Interviewer: How does a nanobody grip a surface where acidic and basic side chains crowd around small greasy patches and exposed backbone? That is the problem posed by this site on a phage head closure protein from Paraburkholderia.

The target sequence, possibly a single domain, is: MRIGDFNQRATLQAPDDGREEGGQPSTQWVDVAKGVPCNVLANTGRAQIAAGADVSIVQASVRVRWRTDVTAGMRLVSGGATFSIKAVLPDFAKRNFVDLVCEVID

The starting nanobody is: QVQLQESGGGLVQPGGSLRLSCAASGRISSVDTMGWFRQAPGKGREFVASIFWGFGNTDYTDSVKGRFTISRDNAKNTMYLQMNNLKPEDTATYYCARLRGAEGIPTASDVDHWGQGTQVTVSS

Designer: It has to match each kind of chemistry at close range. All the structures and outcomes here are model predictions, untested by experiment. Numbering runs sequentially along each chain, not by an antibody scheme. Each variant is compared with the parent, the best design up to that point.

Interviewer: Take N57I with E103W. What do the original residues do?

Designer: Binder N57, in CDR2, hydrogen-bonds to the backbone of target T68 and V70. Binder E103, in CDR3, rests against target R65 and forms salt bridges with R65 and R67. The variant scores far below the parent, with no reliable placement on the target. Both swaps remove polar partners, and either could be responsible.

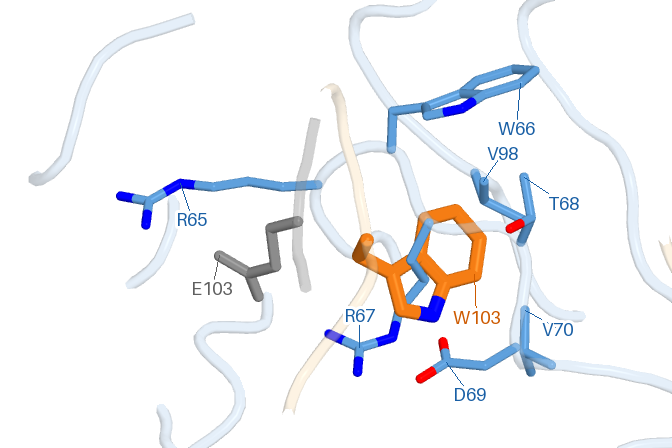
E103W near target R65, W66 and R67, overlaid on the parent's pose, with the old side chain gray, the new one orange and target residues blue. Here and below, any dashes link polar atoms that lie close in one sampled model; the text goes by what most predictions agree on, which may be fewer bonds.

Interviewer: What about F52V with A102Y?

Designer: Binder F52, in CDR2, lies against target V32, D69 and M74, while A102 in CDR3 only grazes target R67 and D69. The pair is predicted to be very harmful, and the docking becomes uncertain. Valine may leave a gap, or tyrosine may crowd the loop.

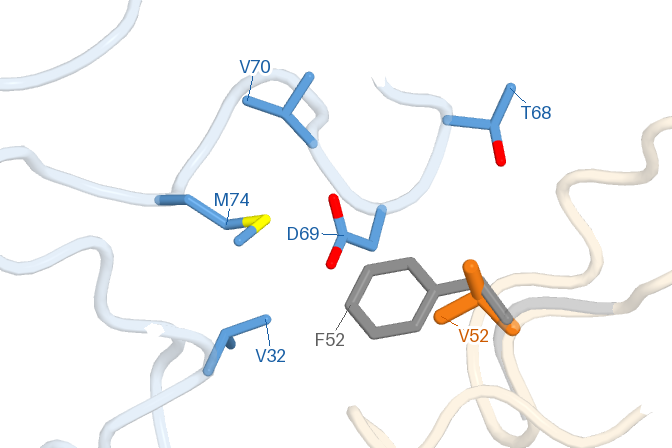
F52V near target V32, D69 and M74, overlaid on the parent's pose.

Interviewer: And G101D alone?

Designer: This CDR3 glycine brushes target V32, R67 and D69. The modelled interaction gets much weaker, and no convincing pose emerges. Aspartate could be repelled by target D69, or the loop may need glycine's small size and flexibility.

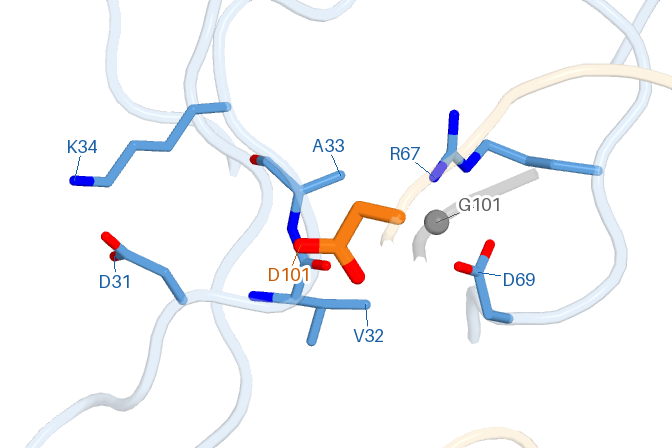
G101D near target V32, R67 and D69, overlaid on the parent's pose.

Interviewer: How does N57Y with G104V fare?

Designer: Binder N57 holds the backbone of target T68 and V70, and G104 in CDR3 makes a backbone-to-backbone hydrogen bond with target W66. The swaps are predicted to destabilize the complex severely, leaving its geometry unresolved. Added bulk at either position might prevent such close approach.

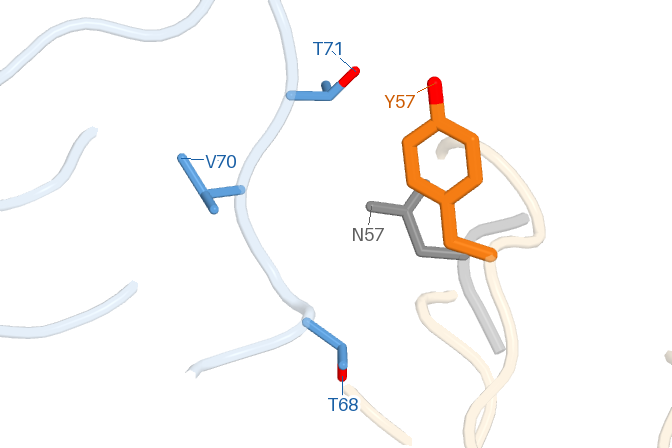
N57Y near target T68, V70 and T71, overlaid on the parent's pose.

Interviewer: Suppose T33Y comes with F52Y.

Designer: Binder T33, in CDR1, scarcely reaches target D69, which F52 contacts along with V32 and M74. This scores far below the parent and yields no trustworthy pose. Two tyrosines may be too much for the space around target D69.

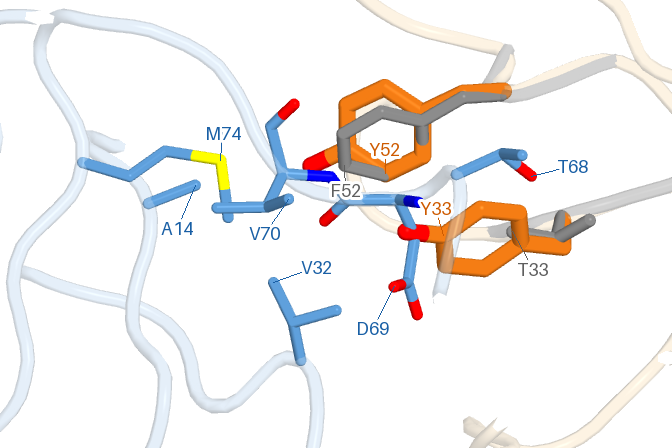
F52Y and T33Y near target V32, D69 and M74, overlaid on the parent's pose.

Interviewer: What does F55L do?

Designer: Binder F55, in CDR2, covers target A14 and T71. Leucine is predicted to weaken binding greatly, and the nanobody has no settled position. Since leucine is also hydrophobic, the flat shape of the ring probably matters.

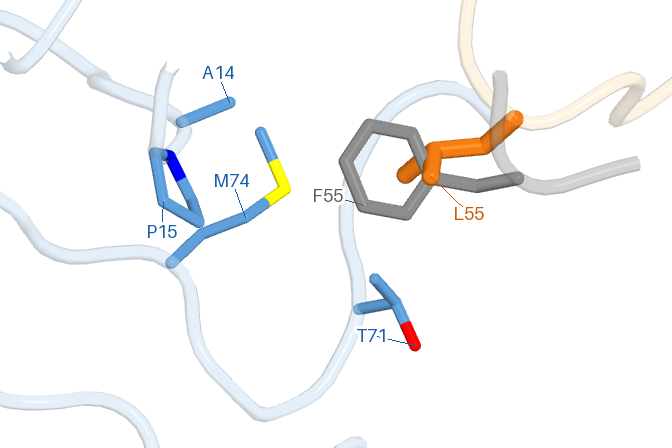
F55L near target A14, P15 and T71.

Interviewer: And F52V paired with E103L?

Designer: Binder F52 sits on the patch around target M74, and E103 pairs with target R65 and R67. The modelled interaction gets far weaker, with no dependable pose. A ring and a charge disappear together, so their costs can't be separated.

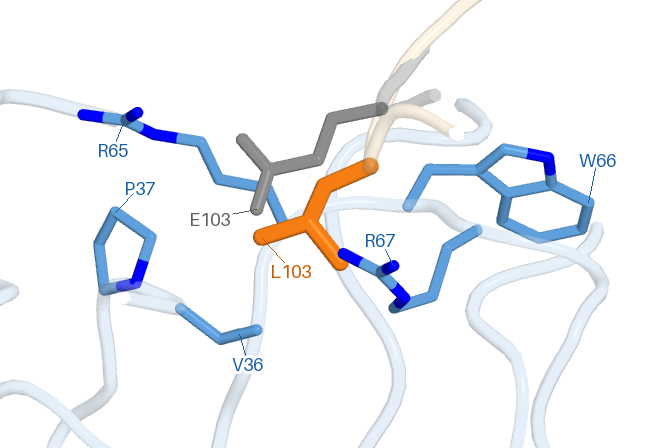
E103L near target R65, W66 and R67, overlaid on the parent's pose.

Interviewer: What about F52Y with F55Y?

Designer: Binder F52 meets target V32, D69 and M74, and F55 meets A14 and T71. Together the swaps are predicted to be very harmful, and the placement is unclear. Each adds just a hydroxyl, which can be costly if buried without a partner, but this pair can't show whether one or both are at fault.

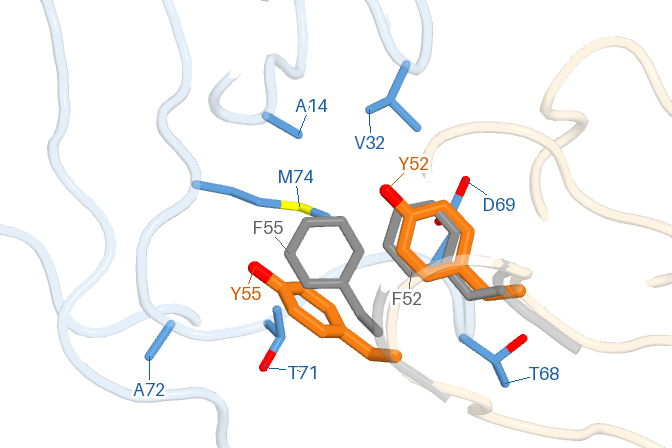
F52Y and F55Y near target A14, D69, T71 and M74.

Interviewer: How about N57W by itself?

Designer: It replaces the amide that bonds to the backbone of target T68 and V70. The variant scores far below the parent and lacks a credible pose. That isolates binder position 57, where a compact hydrogen-bonding group seems to fit in a way a large indole cannot.

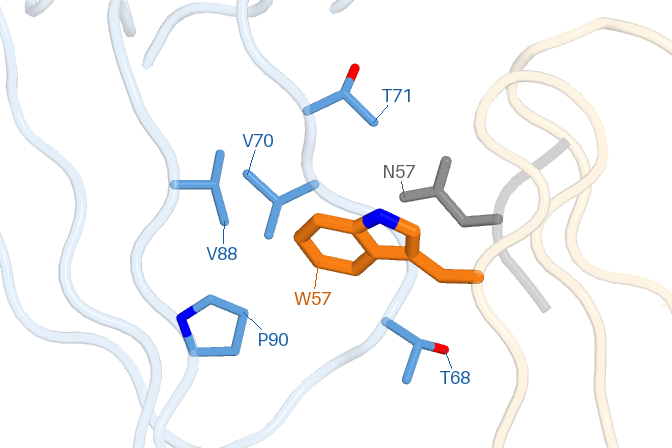
N57W near target T68, V70 and T71.

Interviewer: And F52H?

Designer: The parent's phenyl ring lies across target V32, D69 and M74. Histidine is predicted to destabilize the complex badly, with no clear docking. Its smaller, polar ring presumably suits valine and methionine less well.

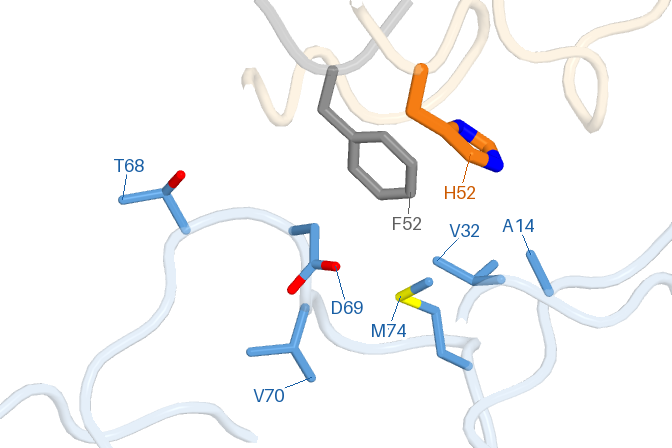
F52H near target V32, D69 and M74.

Interviewer: What about F52L?

Designer: The same contacts with target V32, D69 and M74 are at stake. Leucine is predicted to weaken binding sharply, again without a firm pose. Taken with histidine, this suggests that the patch needs a side chain both flat and nonpolar.

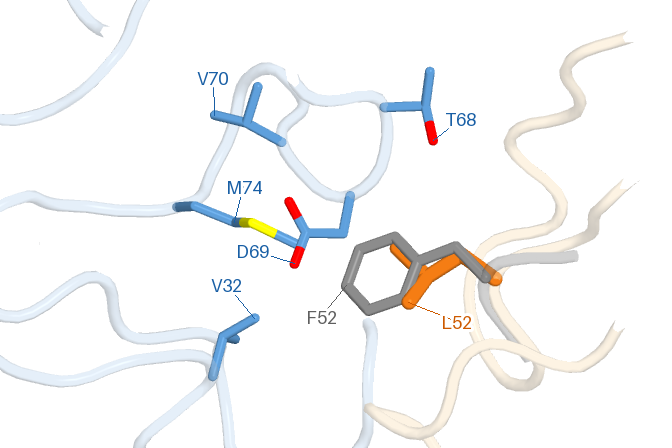
F52L near target V32, D69 and M74.

Interviewer: Consider T33A with A102R.

Designer: Binder T33 grazes target D69, and A102 grazes R67 and D69. The modelled interaction gets much weaker, and the arrangement is uncertain. Those faint contacts explain little. The new arginine might be repelled by target R67, or threonine might support the binder's loops.

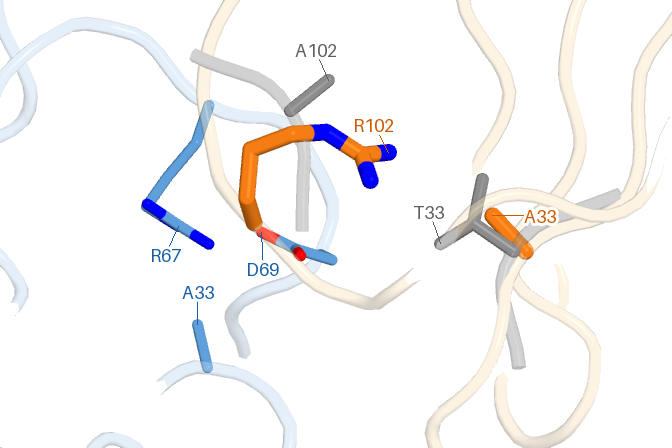
A102R and T33A near target R67 and D69, overlaid on the parent's pose.

Interviewer: What happens with R27Y and T58Y?

Designer: Binder R27, in CDR1, has no consistent target contact, and T58 in CDR2 only brushes target T68. The variant scores above the parent and takes its place. Y27 lies against target R19, while Y58 makes no lasting contact. Elsewhere, binder R100 settles against target V32 and G101 gains a backbone hydrogen bond to R67, although F52 loses target V32 and E103 loses its salt bridge with R67. A ring may be a better neighbor for target R19 than another positive charge, but neither swap can be credited alone.

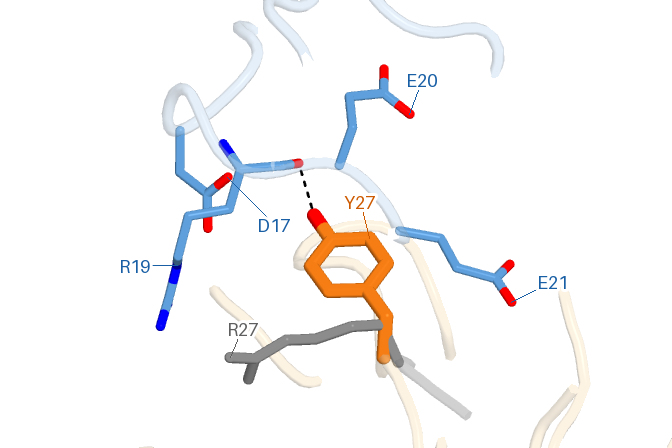
R27Y near target D17, R19 and E20.

Interviewer: On that parent, what does F55Y do?

Designer: Binder F55 covers target A14 and T71. The swap is predicted to be helpful and is carried forward. Y55 stays against T71, though no longer A14, so the contacts don't explain the gain. It does keep the ring that leucine lacked. The earlier loss with F52Y and F55Y may therefore have come from position 52, although that parent was different.

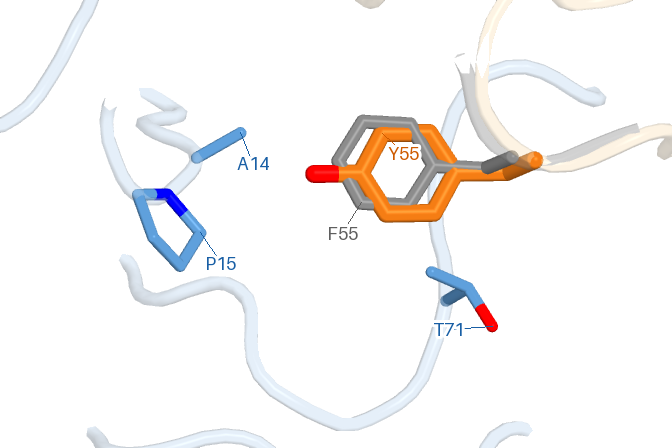
F55Y near target A14, P15 and T71.

Interviewer: And Y27F with N57E?

Designer: In this parent's model, binder Y27 just brushes target D17, while N57 still bonds to the backbone of T68 and V70. The pair is predicted to be very harmful, leaving no reliable pose. Glutamate cannot donate hydrogen bonds as asparagine does and brings charge near target D69, though the lost hydroxyl could also count.

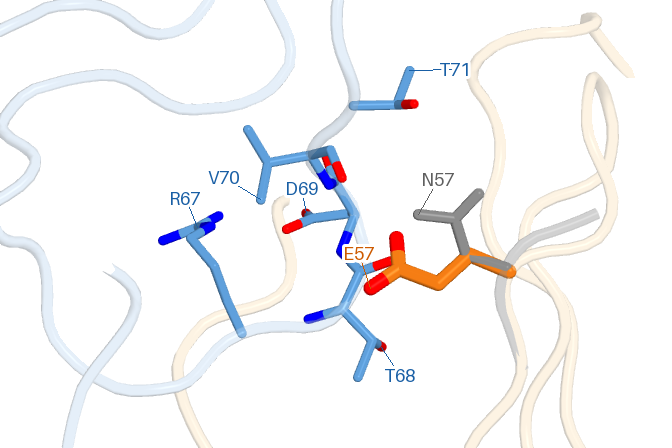
N57E near target T68, D69 and V70, overlaid on the parent's pose.

Interviewer: What about T33I with D59E?

Designer: Binder T33 is barely in reach of target D69. D59, in CDR2, rests on target T68 and forms a salt bridge with R95. This variant scores far below the parent. I33 now presses on D69, and E59 keeps both of aspartate's contacts. Binder D62 gains a salt bridge with target R95 and I105 leans against that arginine, but N57 loses its bond to the T68 backbone. Perhaps the larger side chains nudge CDR2 out of register, at a cost the added contacts don't repay.

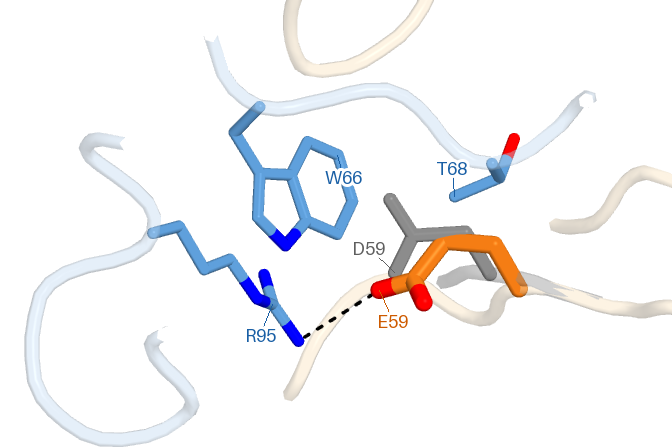
D59E near target W66, T68 and R95.

Interviewer: And Y55M with D59W?

Designer: Binder Y55 rests on target T71, and D59 meets T68 and R95. The swaps are predicted to destabilize the complex greatly. The pose shifts, with M55 against target A14, P15 and T71, and W59 against W66, T68 and P90. Binder F52 regains target V32, N57 touches T71, and D62 takes over the salt bridge with R95. However, binder N57 loses its hydrogen bond to the V70 backbone, and G101 its bond to R67. Extra packing seems a poor trade for those bonds.

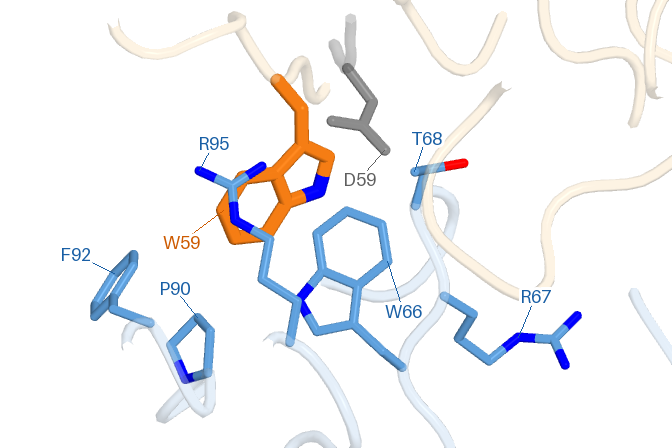
D59W near target W66, T68, P90 and R95.

Interviewer: How does F52L with Y55N fare?

Designer: Binder F52 now contacts target D69 and M74, and Y55 contacts T71. The modelled interaction gets far weaker, with no well-defined pose. Both rings are gone, and F52L was already costly alone on the starting design, so this says little about asparagine.

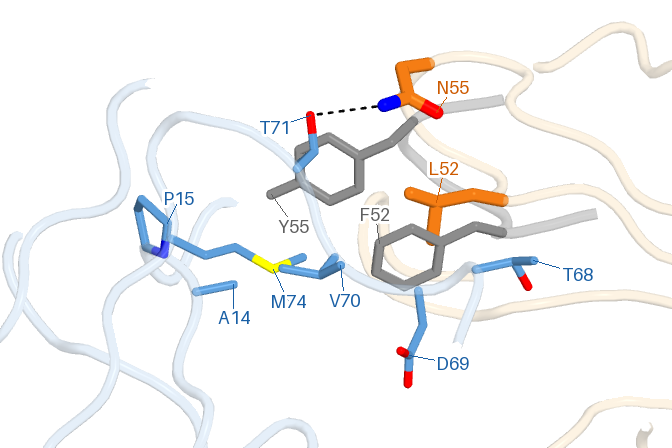
F52L and Y55N near target D69, T71 and M74.

Interviewer: What about S30H with I105P?

Designer: Here binder S30, in CDR1, only skims target D17, and I105 in CDR3 skims R95. The pair is predicted to strengthen binding and becomes the parent. H30 lies against target D16 and D17 and hydrogen-bonds to D17 and the backbone of P15. P105 has no persistent target contact. Histidine's reach and polar ring plausibly suit this acidic loop, but proline might also contribute by stiffening CDR3.

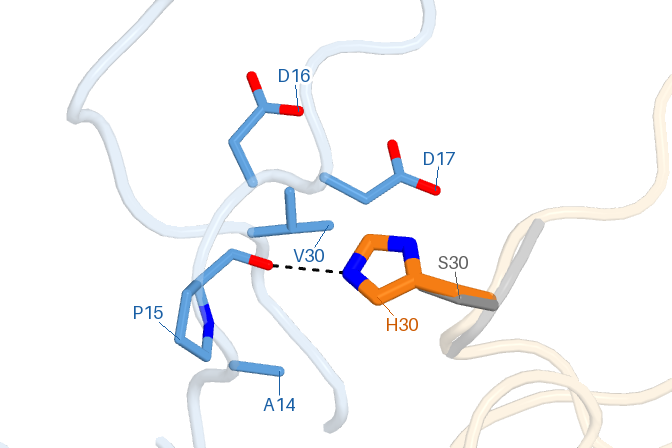
S30H near target P15, D16 and D17.

Interviewer: Which design comes out best overall?

Designer: That one, carrying R27Y, S30H, F55Y, T58Y and I105P. It scores far above the start, with a confidently predicted interface in which binder Y27 meets target R19 and E103 again pairs with R67.

Its sequence is: QVQLQESGGGLVQPGGSLRLSCAASGYISHVDTMGWFRQAPGKGREFVASIFWGYGNYDYTDSVKGRFTISRDNAKNTMYLQMNNLKPEDTATYYCARLRGAEGPPTASDVDHWGQGTQVTVSS

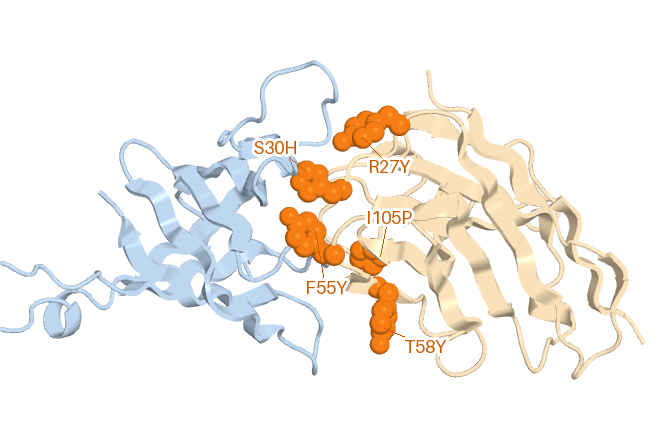
The final complex, with the target pale blue, the binder pale orange and side chains that differ from the start as orange spheres.

Interviewer: So what does this target want from a binder?

Designer: The predictions favor a precisely fitted CDR2: phenylalanine at 52 against target D69 and M74, an aromatic ring at 55, preferably tyrosine, on target T71, and asparagine at 57 for the backbone of target T68 and V70. They also favor glycine at binder 101, near target R67. Binder G104 bonds to target W66, and the acidic D59 and E103 answer target R95, R65 and R67, though these positions were only changed alongside others.

The room for predicted gains seems to lie at the rim, with tyrosine at binder 27 and histidine at 30 facing the target loop from P15 to R19, each introduced with a partner swap. The models argue against losing the CDR2 rings, putting bulk or charge on the CDR3 glycines, and trading hydrogen bonds to the target backbone for more packing.